Interviewer: The site's only tryptophan sits near the N terminus of the target, a rosid 3-oxoacyl-[acyl-carrier-protein] reductase.

The target sequence is MASQVSDHLEPWHDLNEKVVMVTGASSGLGREFCLDLAKAGCRIVAAARRVDRLKSLCDEINKPGMVGSPDSVRAVAVELDVCADAATIEISVQKAWEAFGRVDALVNNAGIRGSVKSPLEMSEEEWNRVMKTNLTGCWLVAKYVCIRMRDAKQGGSVINISSTGGLNRGHLPGGVAYASSKAGLNAMTKVISLSFANFSVVLY

The starting minibinder is SEAKKKKHKKQLKKMKKEADKIDDDDYDEKRKFLRRLLRLLIDMGSSVDDFTIKLGNIEVTINKNENGELIAITITL

In silico complex, binder last:
Amino acid sequence: MASQVSDHLEPWHDLNEKVVMVTGASSGLGREFCLDLAKAGCRIVAAARRVDRLKSLCDEINKPGMVGSPDSVRAVAVELDVCADAATIEISVQKAWEAFGRVDALVNNAGIRGSVKSPLEMSEEEWNRVMKTNLTGCWLVAKYVCIRMRDAKQGGSVINISSTGGLNRGHLPGGVAYASSKAGLNAMTKVISLSFANFSVVLY
Amino acid sequence: SEAKKKKHKKQLKKMKKEADKIDDDDYDEKRKFLRRLLRLLIDMGSSVDDFTIKLGNIEVTINKNENGELIAITITL
Repeated sequence: MASQVSDHLEPWHDLNEKVVMVTGASSGLGREFCLDLAKAGCRIVAAARRVDRLKSLCDEINKPGMVGSPDSVRAVAVELDVCADAATIEISVQKAWEAFGRVDALVNNAGIRGSVKSPLEMSEEEWNRVMKTNLTGCWLVAKYVCIRMRDAKQGGSVINISSTGGLNRGHLPGGVAYASSKAGLNAMTKVISLSFANFSVVLY
Repeated sequence: SEAKKKKHKKQLKKMKKEADKIDDDDYDEKRKFLRRLLRLLIDMGSSVDDFTIKLGNIEVTINKNENGELIAITITL
């Protein structure tokens, strides 16, 4: 089948006034998401470690005459290291929330593959690095965004990008830490959705 | 609105059919599909039902809280 997907102006893709936070936004798939969602009318909170790359991305989105946007700030850069401690991540999420006063959707895209080694040869240090990036950091970002959504009584979406292996040519399979982090992320996603419900009962 | 929910359901069914036709090794089409899917999921917000859609090694699982206020989605690539 030839491609039937358009990058432009489909009526059901008009996301005007949605605020989307994207982690791992400075390159690759995360950068693509930011550019595409901005074209669809979203306001973007671009989050990653490399603030210089984020500012370049945001400058591109914020240029006058960007299709689908009025002349206004459409993208804000926020420094976010998903490997940082919980307090540091909480501060980054607070800044992300304050950029536009809300977050309607979180796209948890930050992650690393790590080295490809036999399970019997992988070091604990490499395991911990992969798990901290792909699972713990993803959980902490989602946790703090969801707390803000709950406290603002707004709801929202958390979208976890579990793996990128099938989208990049030449990508090698991940090792045991990568695979385990993916499985954990899938499980975490289910539990987060269940836990949010009971805190919203008084929204009426 | 109920009209918007009906429109989204029709769009999702169409995307599911499109997903079934993308070759597993056509990475450019998978990336384009993923961008379209992400736009739709963000637009739908709480109006989506729980489901799983699969495109080769891309799997989307949607979990909603009891009140439909939080949508937690996993896209497995």

How should we read its mutants?

Designer: Structures and binding effects alike are computed, and would need experiments to confirm them. Each mutant is compared with the incumbent, the best design so far.

Interviewer: What comes of Y27D in the binder's second helix and A72V in its third strand?

Designer: A predicted gain, and both are kept. Y27 lies against target G166, L167 and R169, while aspartate only grazes L167 and N168. Valine exchanges alanine's contacts with target T189 and S193 for faint ones with V158 and N160. A new salt bridge from binder R36 to target E10 may help, but the local contacts explain little.

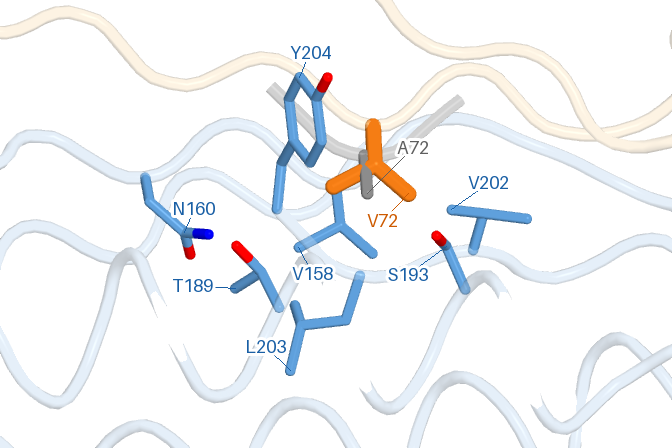
A72V, old side chain gray and new orange, with target residues including V158, N160, T189 and S193 in blue. Dashes in these pictures mark polar contacts in a single prediction; the discussion ignores those that don't recur across predictions.

Interviewer: And Q11E in the first helix, with L40F in the second?

Designer: Predicted binding is stronger, so both carry forward. Each position loses contact with target W12, and the glutamate sits near the like-charged target E10, which hardly explains a gain. The benefit may be indirect, as binder I42 picks up target L15 and A105.

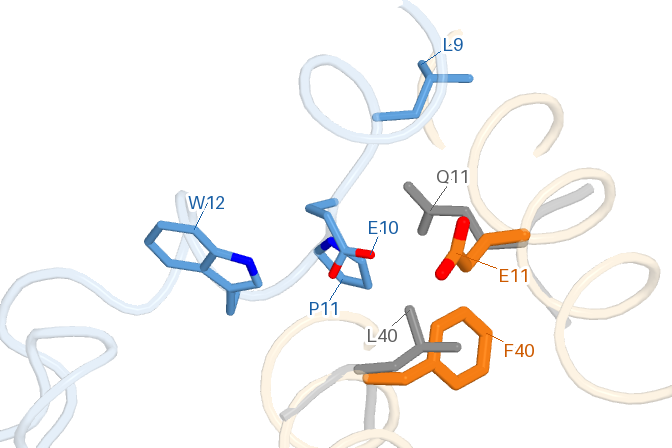
Q11E and L40F beside target L9, E10, P11 and W12.

Interviewer: What about R39N in the second helix and L70M in the third strand?

Designer: A large predicted loss. Asparagine still meets target L15 but forfeits arginine's salt bridge to D36. Methionine keeps target C146 and adds M149, G155 and F196. The missing charge pair is a plausible cause, though not isolated.

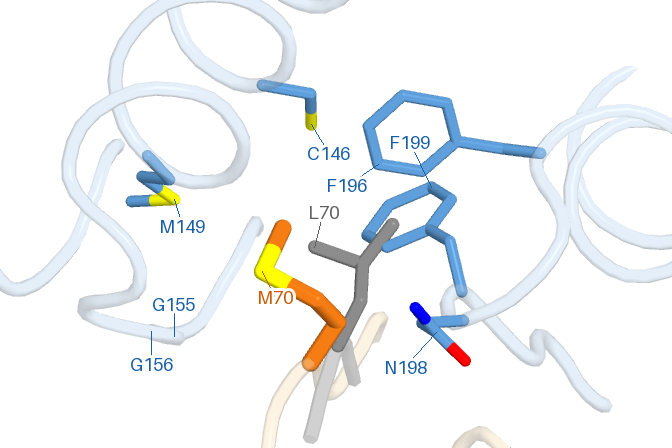
L70M among target C146, M149, G155 and F196.

Interviewer: K30P in the second helix, with L77W at the C terminus?

Designer: They are predicted to weaken binding and are dropped. Proline keeps lysine's contact with target L167 but may strain the helix. Tryptophan reaches target L29 and I161 while losing the backbone hydrogen bond to S162.

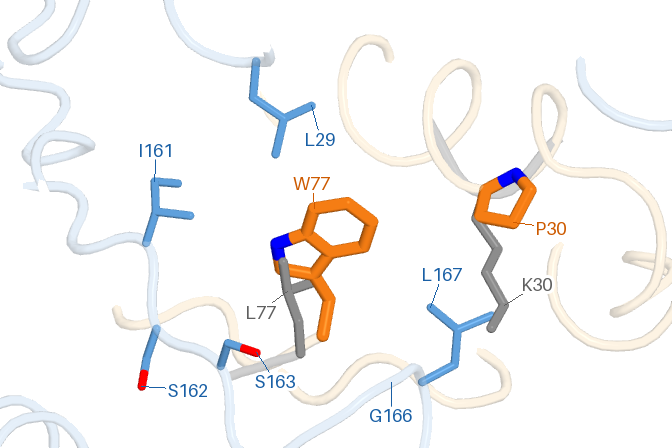
L77W and K30P with target L29, I161, S162 and L167.

Interviewer: How do R31V in that helix and N65Y in a loop fare?

Designer: They are predicted to destabilize the complex greatly. Valine loses arginine's salt bridge to target E32 and its contact with L167. Tyrosine rests on target F196, which asparagine only brushes, but the whole binder shifts and its L34 and L38 lose hydrophobic contacts.

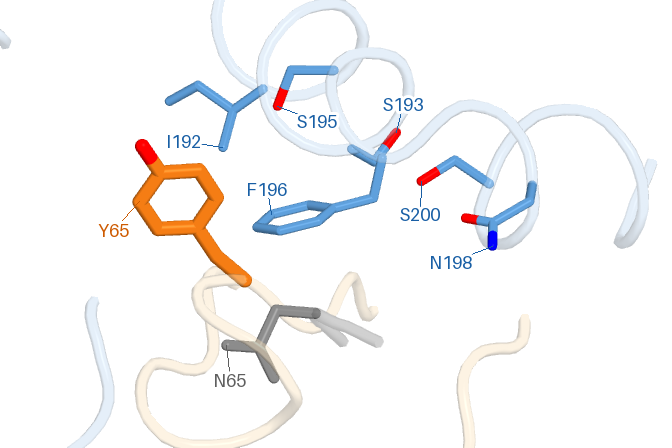
N65Y near target S193, F196 and S200.

Interviewer: K64L in the second strand, together with V72G?

Designer: Predicted binding is far weaker. Leucine loses a faint contact with target S193, glycine gives up valine's packing against target T189 and I192, and the binder moves. Glycine's flexibility may also loosen the strand, as binder E69 loses its backbone bond to target G156.

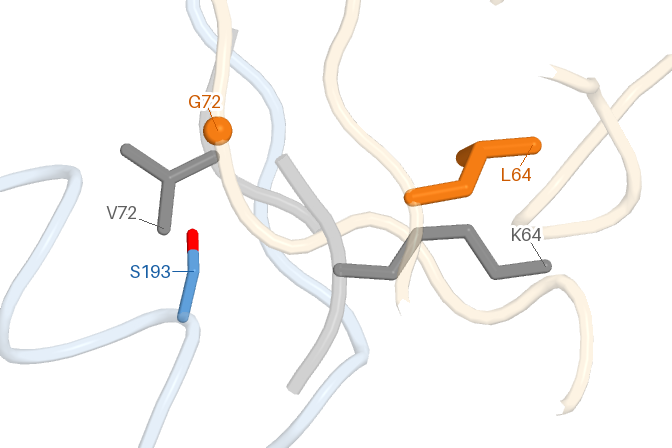
V72G and K64L near target S193, with the old binder laid onto the new pose.

Interviewer: What of N63Y and I71A, in the second and third strands?

Designer: Predicted binding is about level, so the incumbent stays. Position 63 moves from target S193 to T189 and K190. Alanine preserves the hydrogen bonds to target G156 and V158, which come from the backbone and need no large side chain.

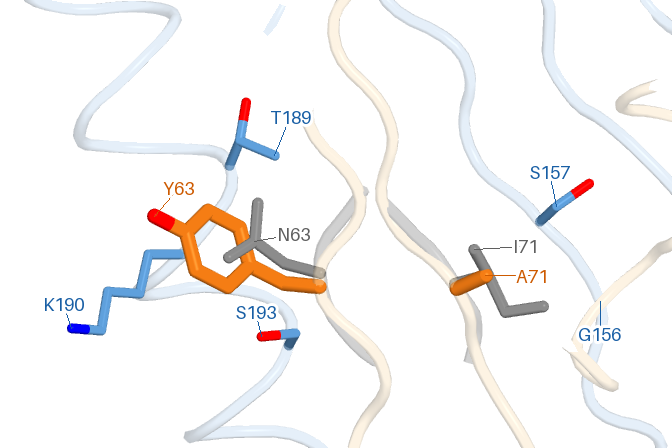
N63Y and I71A with target G156, T189, K190 and S193.

Interviewer: And D43H in the second helix, with L77V?

Designer: No clear change is predicted, and neither is kept. Histidine trades target L15 for W12. Valine retains target S163 and L167 without the backbone bond to S162, suggesting that bond is dispensable.

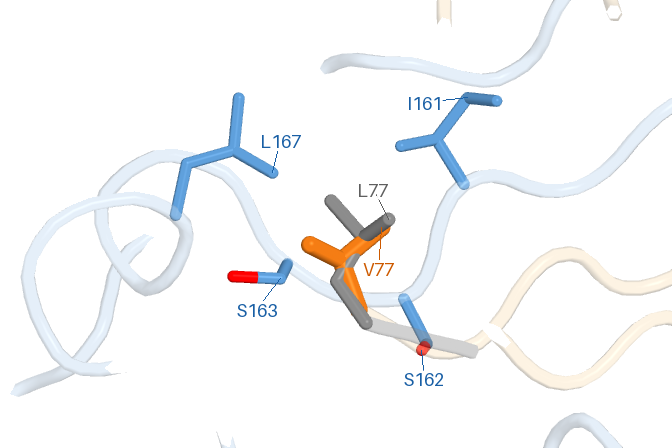
L77V beside target I161, S162, S163 and L167.

Interviewer: What happens with R39Y and I42W, both in the second helix?

Designer: They are predicted to impair binding severely. Tyrosine replaces the salt bridge to target D36 with a hydrogen bond to its backbone. Binder I42 nestles among target L15, V20, L37, A105 and I159, whereas tryptophan loses L37 and I159. The pose shifts, perhaps because the ring is too bulky.

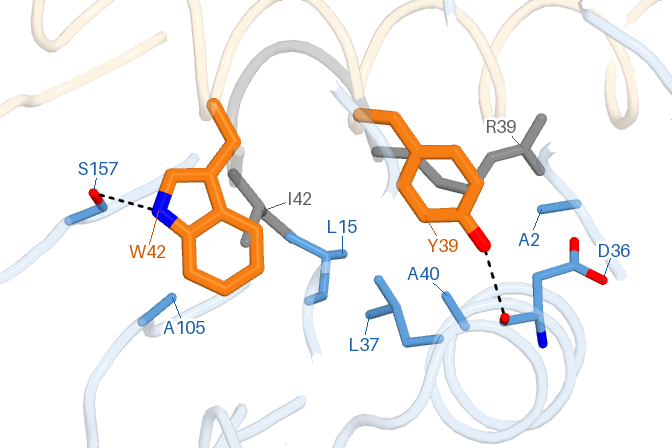
R39Y and I42W among target L15, D36, L37, A105 and S157.

Interviewer: Suppose I71A is paired with K64V?

Designer: That is predicted to strengthen binding, and becomes the incumbent. Valine skims target S193 just as lysine does, and alanine keeps the same backbone bonds, so the contacts offer no explanation. Valine's preference for strands might help, but I71A is never seen alone, so credit stays shared.

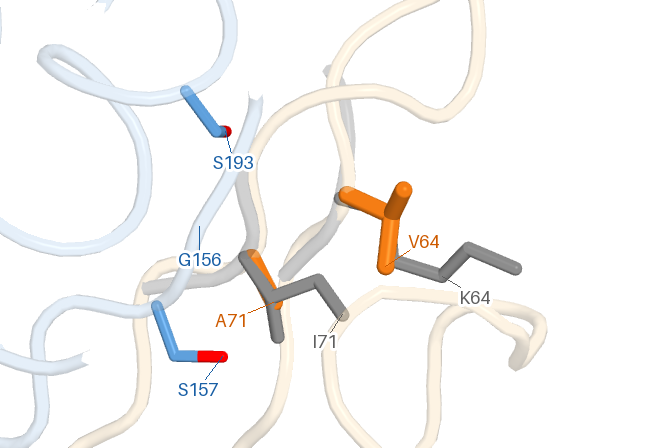
I71A and K64V with target G156, S157 and S193.

Interviewer: How about F40L with L77F?

Designer: The prediction is essentially unchanged, and the incumbent stands. Neither residue at binder position 40 holds a lasting target contact. F77 adds target I161 and backbone bonds to S162 and T164, possibly offset by binder L34 leaving target L29 and F33.

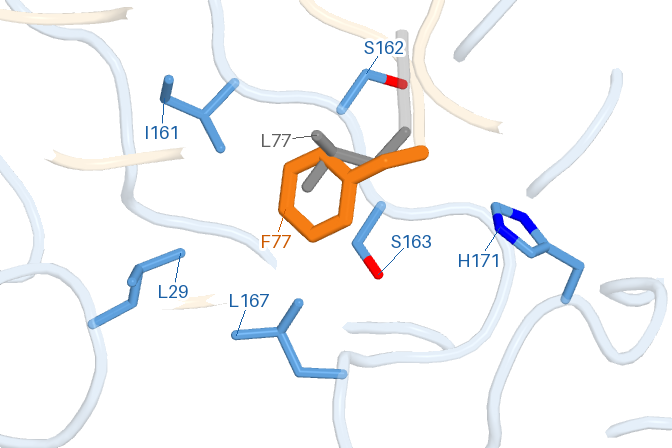
L77F near target L29, I161, S162, S163 and L167.

Interviewer: And N63D with L70I?

Designer: The predicted loss is large. Aspartate keeps target T189 but exchanges K190 for S193, forming no salt bridge with the lysine. Isoleucine keeps target C146 but exchanges F196 for M149. Either the added charge or the altered branching could be responsible.

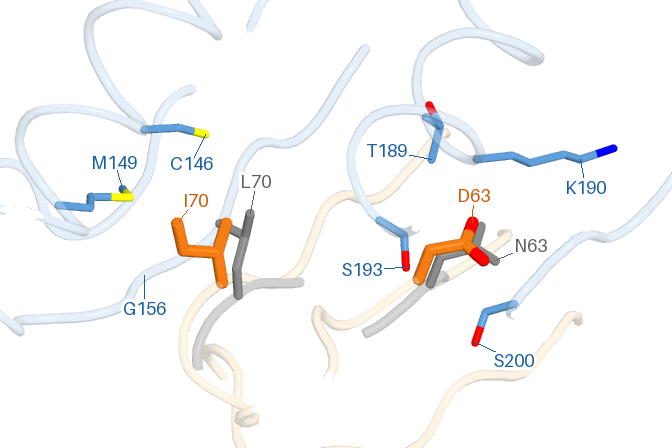
L70I and N63D with target C146, M149, T189, K190 and S193.

Interviewer: What do K21T in the binder's first helix and F33W in its second do?

Designer: They are predicted to weaken binding sharply. Threonine loses a glancing contact with target Q4, and tryptophan loses phenylalanine's hold on target V5. Binder I22, E29 and K32 also let go of V5, suggesting that the larger ring disturbs the seating of the target's N-terminal segment.

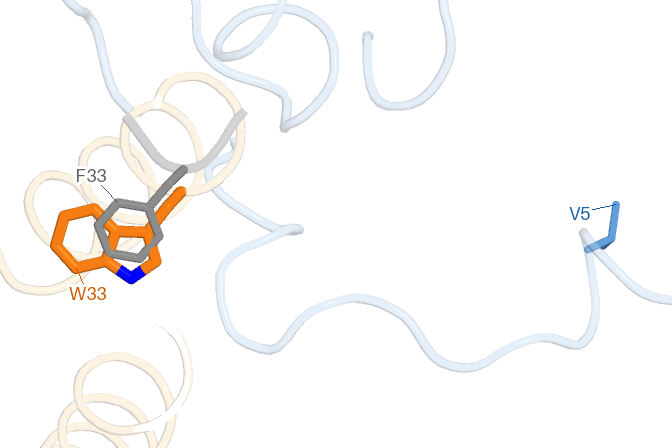
Binder F33W beside target V5.

Interviewer: E18Q and L38M, in those same helices?

Designer: Predicted binding holds steady, and neither is adopted. Glutamine loses marginal contacts with target V5 and S6. Methionine keeps target F33, V107 and I159 and adds L37. Binder I22, E29 and K32 release target V5 here too, so those losses need not be costly.

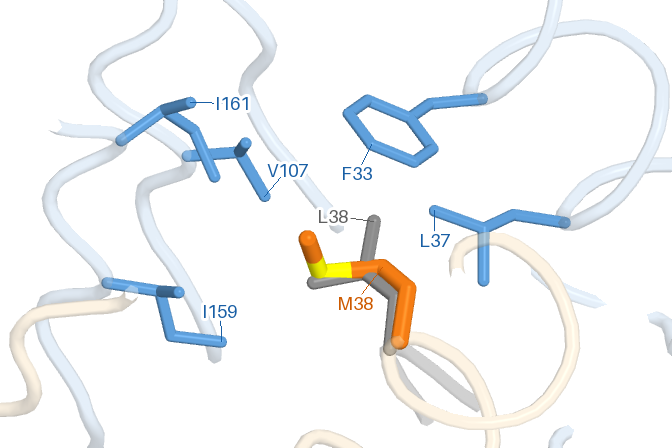
L38M among target F33, L37, V107 and I159.

Interviewer: What about D27Y and A71I, which restore starting residues?

Designer: Predicted binding is much weaker. Tyrosine spreads over target G166 through R169, where aspartate makes only light contact, and isoleucine keeps the backbone bonds. Binder R31 loses its packing against target E32, but the contacts do not clearly account for so large an effect. More contact need not mean a better design.

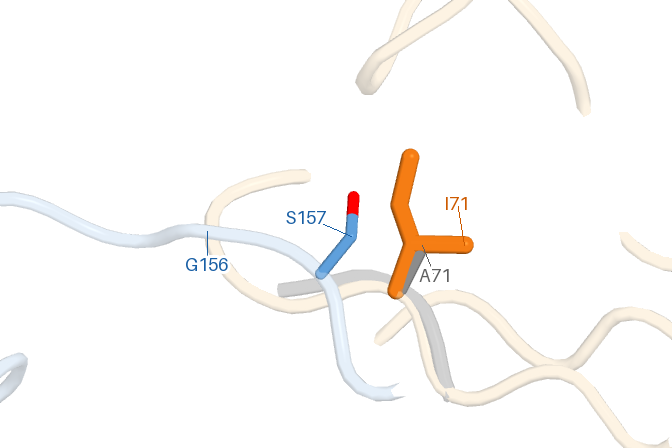
A71I next to target G156 and S157.

Interviewer: And F33Y with R39F in the binder?

Designer: The pair is predicted to destabilize the complex markedly. Tyrosine loses target V5, as tryptophan does. F39 lies against target W12, D36 and L37 but cannot form arginine's salt bridge. Either loss could matter.

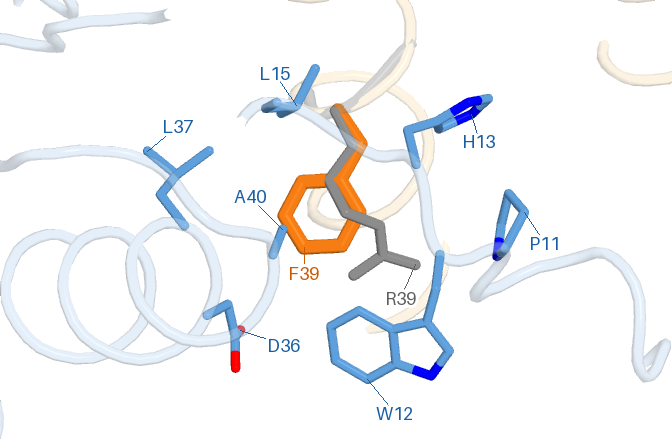
R39F with target W12, L15, D36 and L37.

Interviewer: Which design is best overall?

Designer: The one carrying Q11E, Y27D, L40F, K64V, I71A and A72V. Its predicted binding is far stronger than at the start, and its interface is modelled with confidence.

Its sequence is SEAKKKKHKKELKKMKKEADKIDDDDDDEKRKFLRRLLRFLIDMGSSVDDFTIKLGNIEVTINVNENGELAVITITL

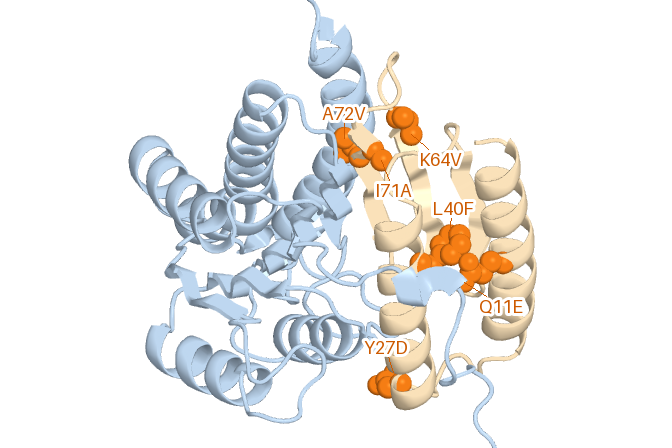
The final complex, target pale blue and binder pale orange, with side chains that differ from the start as orange spheres.

Interviewer: What does this target want from a binder?

Designer: The predictions favor a strand and a helix working together, though paired substitutions make each position's role an inference. Binder residues 69, 71, 73 and 75 pair through their backbone with the target stretch from G156 to S162. Alanine suffices at 71, while L70 and V72 supply hydrophobic packing. On the binder's helix, L34, L38 and I42 offer medium aliphatic side chains to the hydrophobic surface around target F33 and L37. Beside them, binder R31 and R35 pair with target E32, R36 with target E10, and R39 with target D36.

The favored binder also has F33 against target V5, aspartate at 27 and valine at 64, while position 77 appears to accept leucine, valine or phenylalanine. The predictions argue against replacing binder R31 or R39, enlarging its F33 or I42, reshaping its L70, or putting proline in the helix or glycine in the strand.